A tryptophan sits at the heart of this site, partway along a helical stretch rich in hydrophobic side chains. It belongs to the target, an ArsR family transcriptional regulator from Actinomycetes.

Target sequence: MRNHSEAVFDALGDPTRRRIVERLRGGPVPVGELAADLPVGRPAVSKHLKVLEGAGLVEHRSVGTRNLYALAPSGFTALQQWLVAHWDGALDAFATHVAAREEQGSGTSTDPPPGRGGRDA

Starting design, a 94-residue minibinder: MRSREIIEALRELKELLRELLTNPPGLSPEELKFLKRAVRRHFRRLFRAVEDEDEELREKLRNLSTRLLKRLDIFIEFAEIFSGGERERERRRR

All structures and binding changes here are computed predictions, not observations. Mutations are always in the binder, and each variant is built on, and compared with, the running best.

## Variant 1

Binder Thr22, in helix 1, has no steady contact, and Glu77, in helix 3, lies near target Glu22. What do p.Thr22Leu and p.Glu77Phe do?

Together they are predicted to improve binding, giving a new running best. Leu22 meets target Val84, and Phe77 rests against target Arg18, Val21 and Glu22. Added hydrophobic contact and relief of charge repulsion may both contribute.

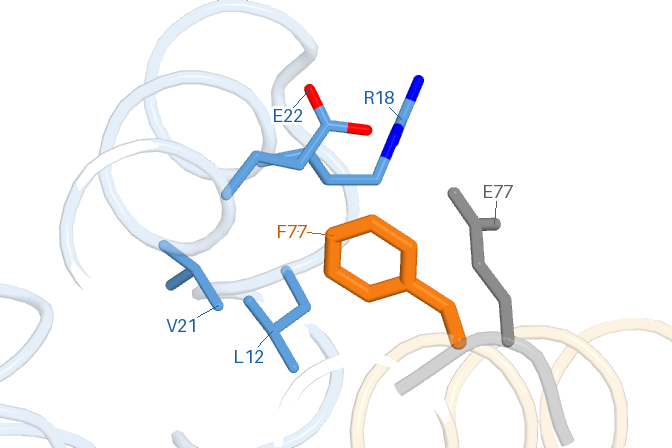
The mutation p.Glu77Phe by target Arg18, Val21 and Glu22, with the old side chain gray, the new orange and target residues blue. Throughout, dashed lines are the polar contacts of just the one model drawn; the discussion ignores those that don't recur across predictions.

## Variant 2

In helix 1, Leu10 touches target Phe94 and Ala95, Lys14 touches target Leu91 and pairs with Asp92, and Leu22 covers target Val84. What follows from p.Leu10Tyr, p.Lys14Gln and p.Leu22Ala?

Binding is predicted to be severely impaired. No reliable placement emerges, so explanations are tentative: tyrosine may crowd the interface, glutamine cannot form a salt bridge, and alanine covers less surface.

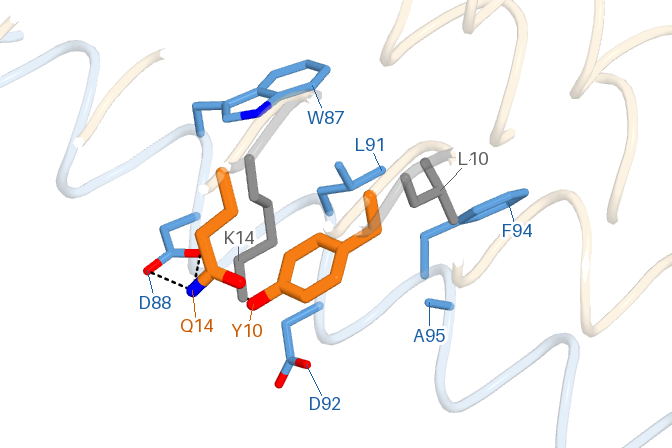
The mutations p.Leu10Tyr and p.Lys14Gln near target Leu91, Asp92, Phe94 and Ala95.

## Variant 3

In helix 3, Glu56 grazes target His97, while Ile81 lies against target Val21, Glu22 and Arg25. How do p.Glu56Tyr and p.Ile81Phe fare?

They are predicted to impair binding. Tyr56 settles on His97 and Phe81 keeps the same partners, so the contacts leave the loss unexplained.

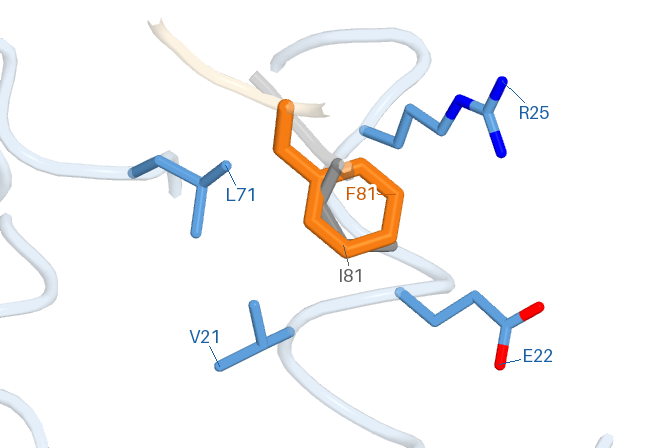
The mutation p.Ile81Phe beside target Val21, Glu22 and Arg25.

## Variant 4

Binder Met1 brushes target Val98 and Glu102, Leu17 in helix 1 touches target Trp87, and loop residue Glu53 pairs with target Arg101. What about p.Met1Leu, p.Leu17His and p.Glu53Arg?

This set is predicted to impair binding greatly. His17 touches target Val84 and Trp87 and hydrogen-bonds to Asp88, while Leu1 and Arg53 hold no steady contact. Losing the salt bridge and placing a polar ring on hydrophobic surface are plausible costs.

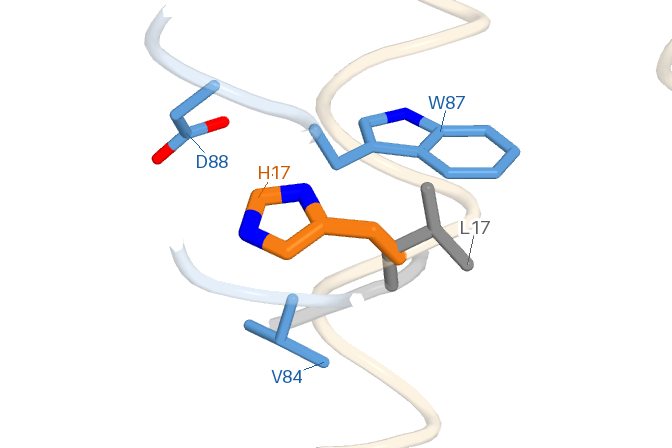
The mutation p.Leu17His by target Val84, Trp87 and Asp88.

## Variant 5

In helix 3, Leu61 contacts target Phe94, and Ile81 contacts target Val21, Glu22 and Arg25. What comes of p.Leu61Ile and p.Ile81Val?

The pair is predicted to impair binding. Both keep their partners, leaving no evident cause, although side-chain shape may matter as well as hydrophobicity.

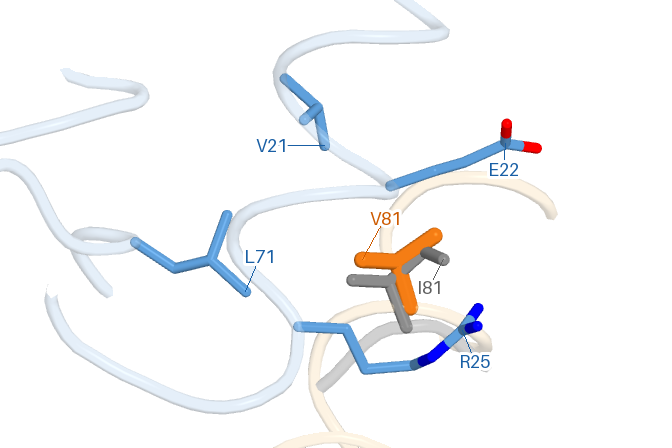
The mutation p.Ile81Val near target Val21, Glu22 and Arg25.

## Variant 6

Arg18 in helix 1 has no steady partner. In helix 3, Glu56 skims target His97, Lys60 touches target Phe94 and His97, and Leu72 skims target Leu83. What happens with p.Arg18Leu, p.Glu56Gln, p.Lys60Tyr and p.Leu72Glu?

They are predicted to impair binding sharply, and the binder cannot be placed with confidence. A charge near Leu83 or a bulky ring near Phe94 could be responsible.

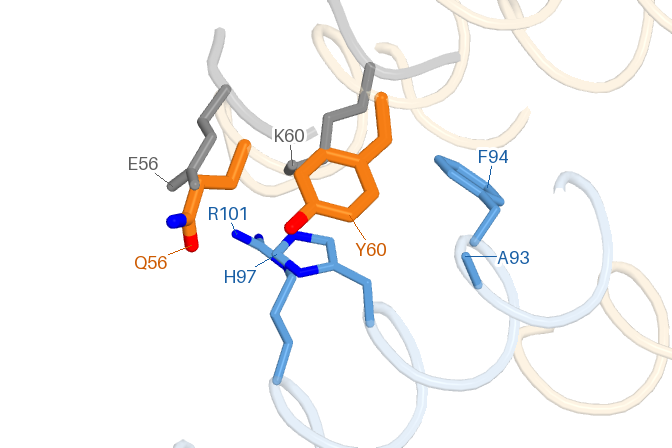
The mutations p.Lys60Tyr and p.Glu56Gln, overlaid on the earlier pose, near target Phe94, His97 and Arg101.

## Variant 7

In helix 3, Arg71 pairs with target Glu6 and leans on Phe9 and Trp82, while Gly85 just reaches target Arg25. How do p.Arg71Val and p.Gly85Glu affect binding?

They are predicted to impair it heavily. Val71 touches target Phe9, Trp82 and Leu83, but Glu85 finds no steady partner. Binder Phe78 and Ala79 also lose contacts, suggesting that the helix sits differently. Position 71 may prefer a longer, polar side chain.

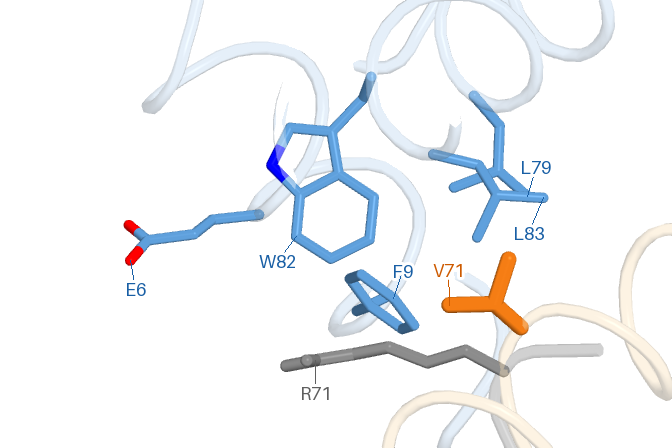
The mutation p.Arg71Val among target Glu6, Phe9, Trp82 and Leu83.

## Variant 8

In helix 1, Ser3 meets target Glu102 and Ile6 meets target Val98. In helix 3, Lys60 and Leu61 share target Phe94, with Lys60 also touching His97. What results from p.Ser3Ala, p.Ile6Val, p.Lys60Arg and p.Leu61Lys?

The combination is predicted to impair binding. All four keep their partners, and Arg60 adds a hydrogen bond to His97. Lysine's charge beside Phe94, or valine's shorter reach, may outweigh that addition.

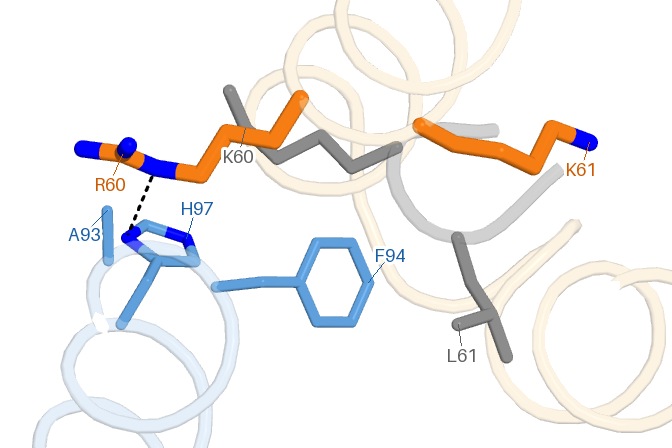
The mutations p.Lys60Arg and p.Leu61Lys by target Phe94 and His97.

## Variant 9

Leu22 in helix 1 covers target Val84. In helix 3, Ile81 touches target Val21, Glu22 and Arg25, and Phe82 touches target Leu71 and Pro73. Where do p.Leu22Ile, p.Ile81Glu and p.Phe82Glu lead?

Binding is predicted to be strongly impaired. Ile22 loses steady contact, Glu81 only grazes Arg25, and Glu82 lies on target Phe76. Carboxylates probably suit this largely hydrophobic patch poorly, especially with target Glu22 nearby.

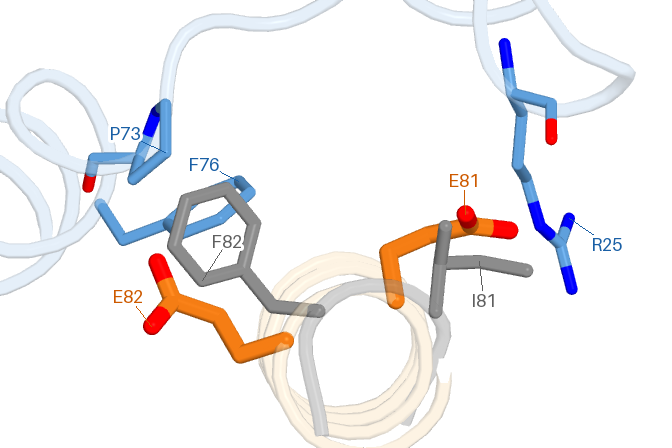
The mutations p.Ile81Glu and p.Phe82Glu near target Arg25, Pro73 and Phe76, with the old binder superimposed.

## Variant 10

Binder Met1 skims target Val98 and Glu102. Leu21 in helix 1 touches target Leu83 and Val84 and has a backbone hydrogen bond to Gln80, while Leu68 in helix 3 touches target Trp87. What do p.Met1Val, p.Leu21Thr and p.Leu68Tyr bring?

They are predicted to impair binding markedly. Val1 has no steady contact, and Thr21 keeps only Val84. Tyr68 touches target Trp87 and Ala90 and hydrogen-bonds to the backbone of His86 and Trp87. These bonds may not repay the added bulk and polarity.

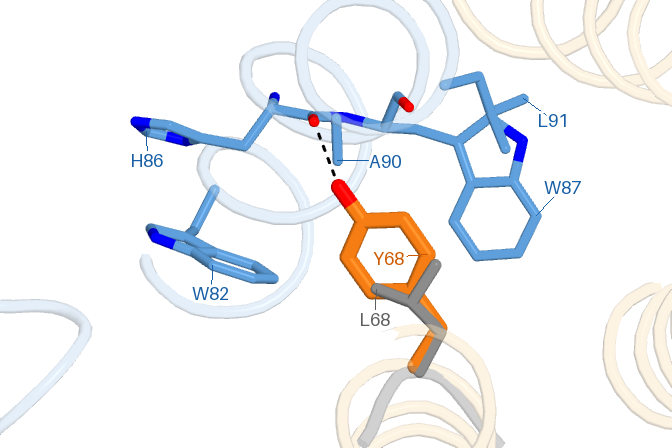
The mutation p.Leu68Tyr beside target His86, Trp87 and Ala90.

## Variant 11

Ser3 in helix 1 touches target Glu102. In helix 3, Lys60 touches target Phe94 and His97, Phe78 sits among target Leu12, Val21, Leu57, Gly75, Phe76 and Leu79, and Ser83 lacks a steady partner. How do p.Ser3Ala, p.Lys60Arg, p.Phe78Leu and p.Ser83Phe perform?

They are predicted to improve binding, and this becomes the running best. Ala3 and Arg60 keep their partners, Leu78 retains target Leu12, Leu57 and Phe76, and Phe83 joins it on Phe76. Leucine may fit the pocket more comfortably while the new ring extends hydrophobic cover, though neither is tested alone.

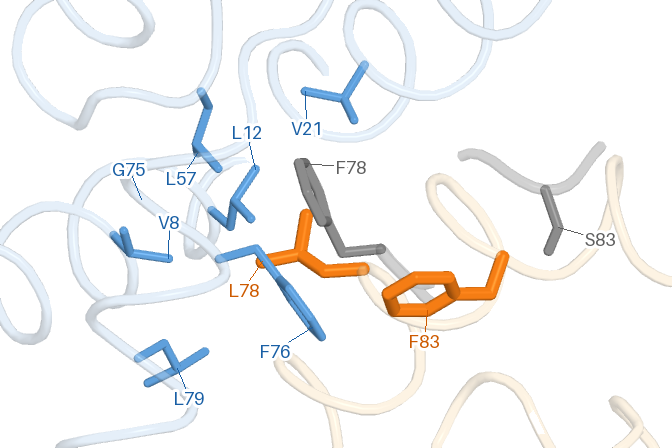
The mutations p.Phe78Leu and p.Ser83Phe around target Leu12, Leu57 and Phe76.

## Variant 12

At the binder's N-terminus, Met1 now touches target Arg101, and Arg2 has no steady contact. What do p.Met1Ser and p.Arg2Ala change?

Binding is predicted to stay about the same, so the running best stands. Neither new residue engages the target steadily, suggesting that this tip contributes little.

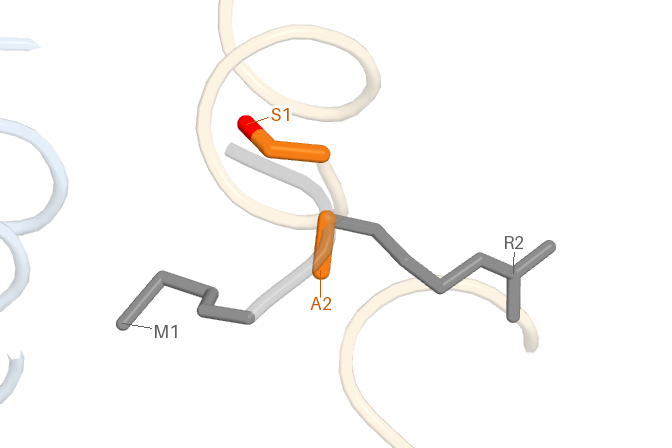
The mutations p.Met1Ser and p.Arg2Ala, with the old binder superimposed and no target residue close enough to draw.

## Variant 13

In helix 1, Leu10 touches target Phe94 and Ala95, and Leu21 touches target Leu83, Val84 and Trp87. Binder Leu57, in helix 3, touches target Phe94 and Arg101. What follows p.Leu10Phe, p.Leu21Phe and p.Leu57Glu?

The trio is predicted to impair binding severely. Phe10 trades Ala95 for target Leu91, Phe21 loses Trp87, and Glu57 touches only target His97. Binder Leu64 also leaves Phe94, so eroded hydrophobic packing around that ring is a likely cause.

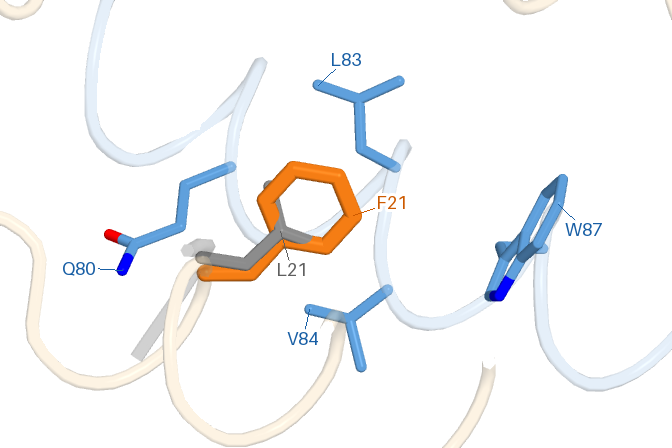
The mutation p.Leu21Phe by target Gln80, Leu83, Val84 and Trp87.

## Variant 14

Binder Met1 touches target Arg101, and Leu21 in helix 1 contacts target Gln80, Leu83, Val84 and Trp87. Arg71 in helix 3 now lies on target Phe9, Trp82 and Leu83. What about p.Met1Ser, p.Leu21Val and p.Arg71Gln?

These are predicted to improve binding and are carried forward. Ser1 has no steady contact. Val21 keeps the backbone hydrogen bond to Gln80 and nestles against Gln80, Val84 and Trp87. Gln71 touches Phe9 and Trp87 and hydrogen-bonds to the latter. Since p.Met1Ser appeared in a neutral variant, the gain probably comes from a better fit around Trp87.

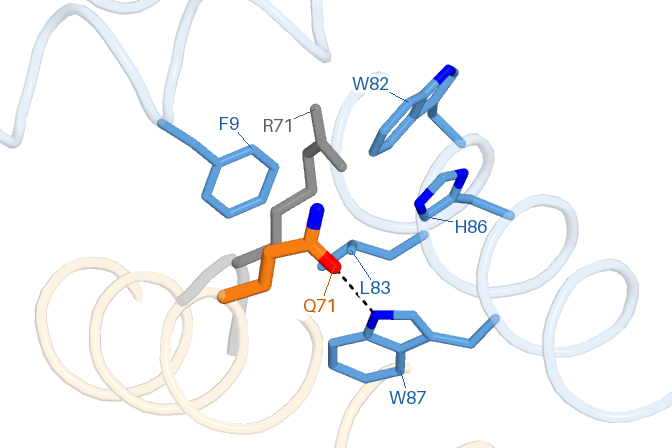
The mutation p.Arg71Gln near target Phe9, Trp82 and Trp87.

## Variant 15

In helix 1, Leu13 touches target Leu91, Leu17 touches target Trp87, and Val21 touches target Gln80, Val84 and Trp87. Leu78 in helix 3 sits among target Leu12, Leu57 and Phe76. How do p.Leu13Met, p.Leu17Met, p.Val21Ile and p.Leu78Met fare?

Binding is predicted to be impaired. Met13 and Met17 keep their partners, Ile21 swaps Trp87 for target Leu83, and Met78 exchanges target Leu57 for Val21 and Leu79. Flexible methionines may cost more to hold in place.

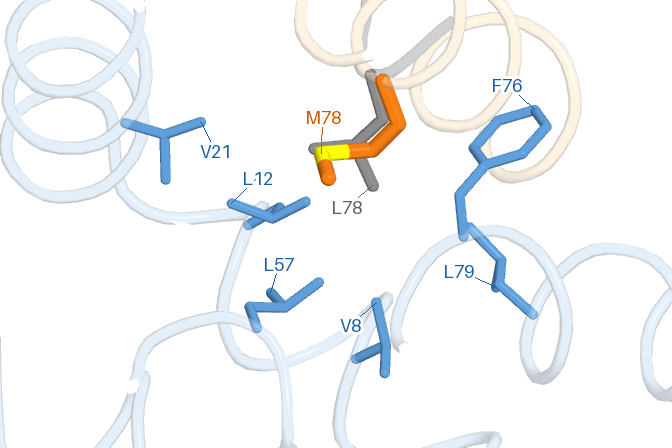
The mutation p.Leu78Met among target Leu12, Val21, Leu57, Phe76 and Leu79.

## Variant 16

In helix 1, Ile7 grazes target Ala95, Val98 and Ala99. Neither Pro25 in that helix nor Glu59 in helix 3 has a steady partner. What do p.Ile7Leu, p.Pro25Thr and p.Glu59Arg do?

They are predicted to leave binding essentially unchanged and are not kept. Leu7 rests on Ala95 and Val98, while Thr25 and Arg59 stay unengaged, suggesting that all three positions are peripheral.

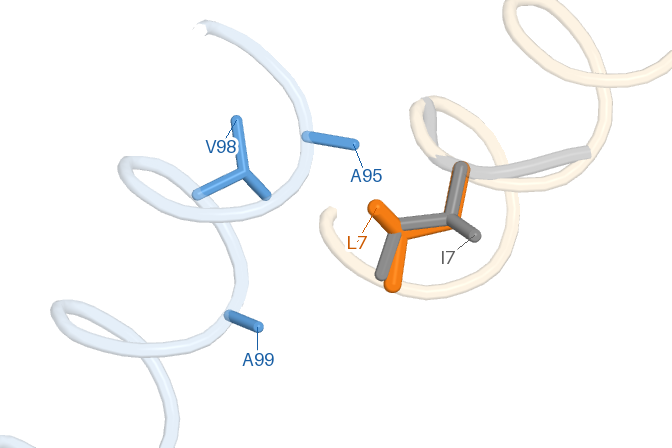
The mutation p.Ile7Leu beside target Ala95, Val98 and Ala99.

## What the predictions favor

The overall best is variant 14, which includes the mutations of variants 1 and 11 and is predicted to bind far better than the starting design.

Final sequence: SRAREIIEALRELKELLRELVLNPPGLSPEELKFLKRAVRRHFRRLFRAVEDEDEELRERLRNLSTRLLKQLDIFIFLAEIFFGGERERERRRR

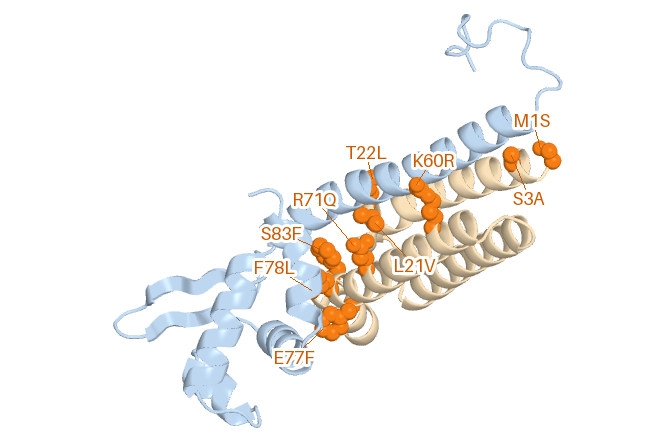
The final complex, with the target pale blue, the binder pale orange and side chains that differ from the start as orange spheres.

The predictions favor aliphatic side chains along the target surface from Val84 through Trp87 and Leu91 to Phe94: leucines at binder positions 10, 13, 17, 22, 57, 61, 64 and 68, and a compact valine at 21. Polar partners complete this surface, with binder Gln71 bonding to target Trp87, Arg60 to His97, Lys14 pairing with Asp92, and Glu53 and Asp54 with Arg101.

Around target Leu12, Val21 and Phe76, they favor binder Leu78 and Ile81 flanked by phenylalanines at 75, 77, 82 and 83.

They disfavor charges on either hydrophobic surface, aromatic rings replacing the leucines at 10, 21 or 68, and charge reversal opposite target Arg101. Extra hydrogen bonds alone do not ensure a predicted gain. Because every variant combines mutations, these preferences remain inferences.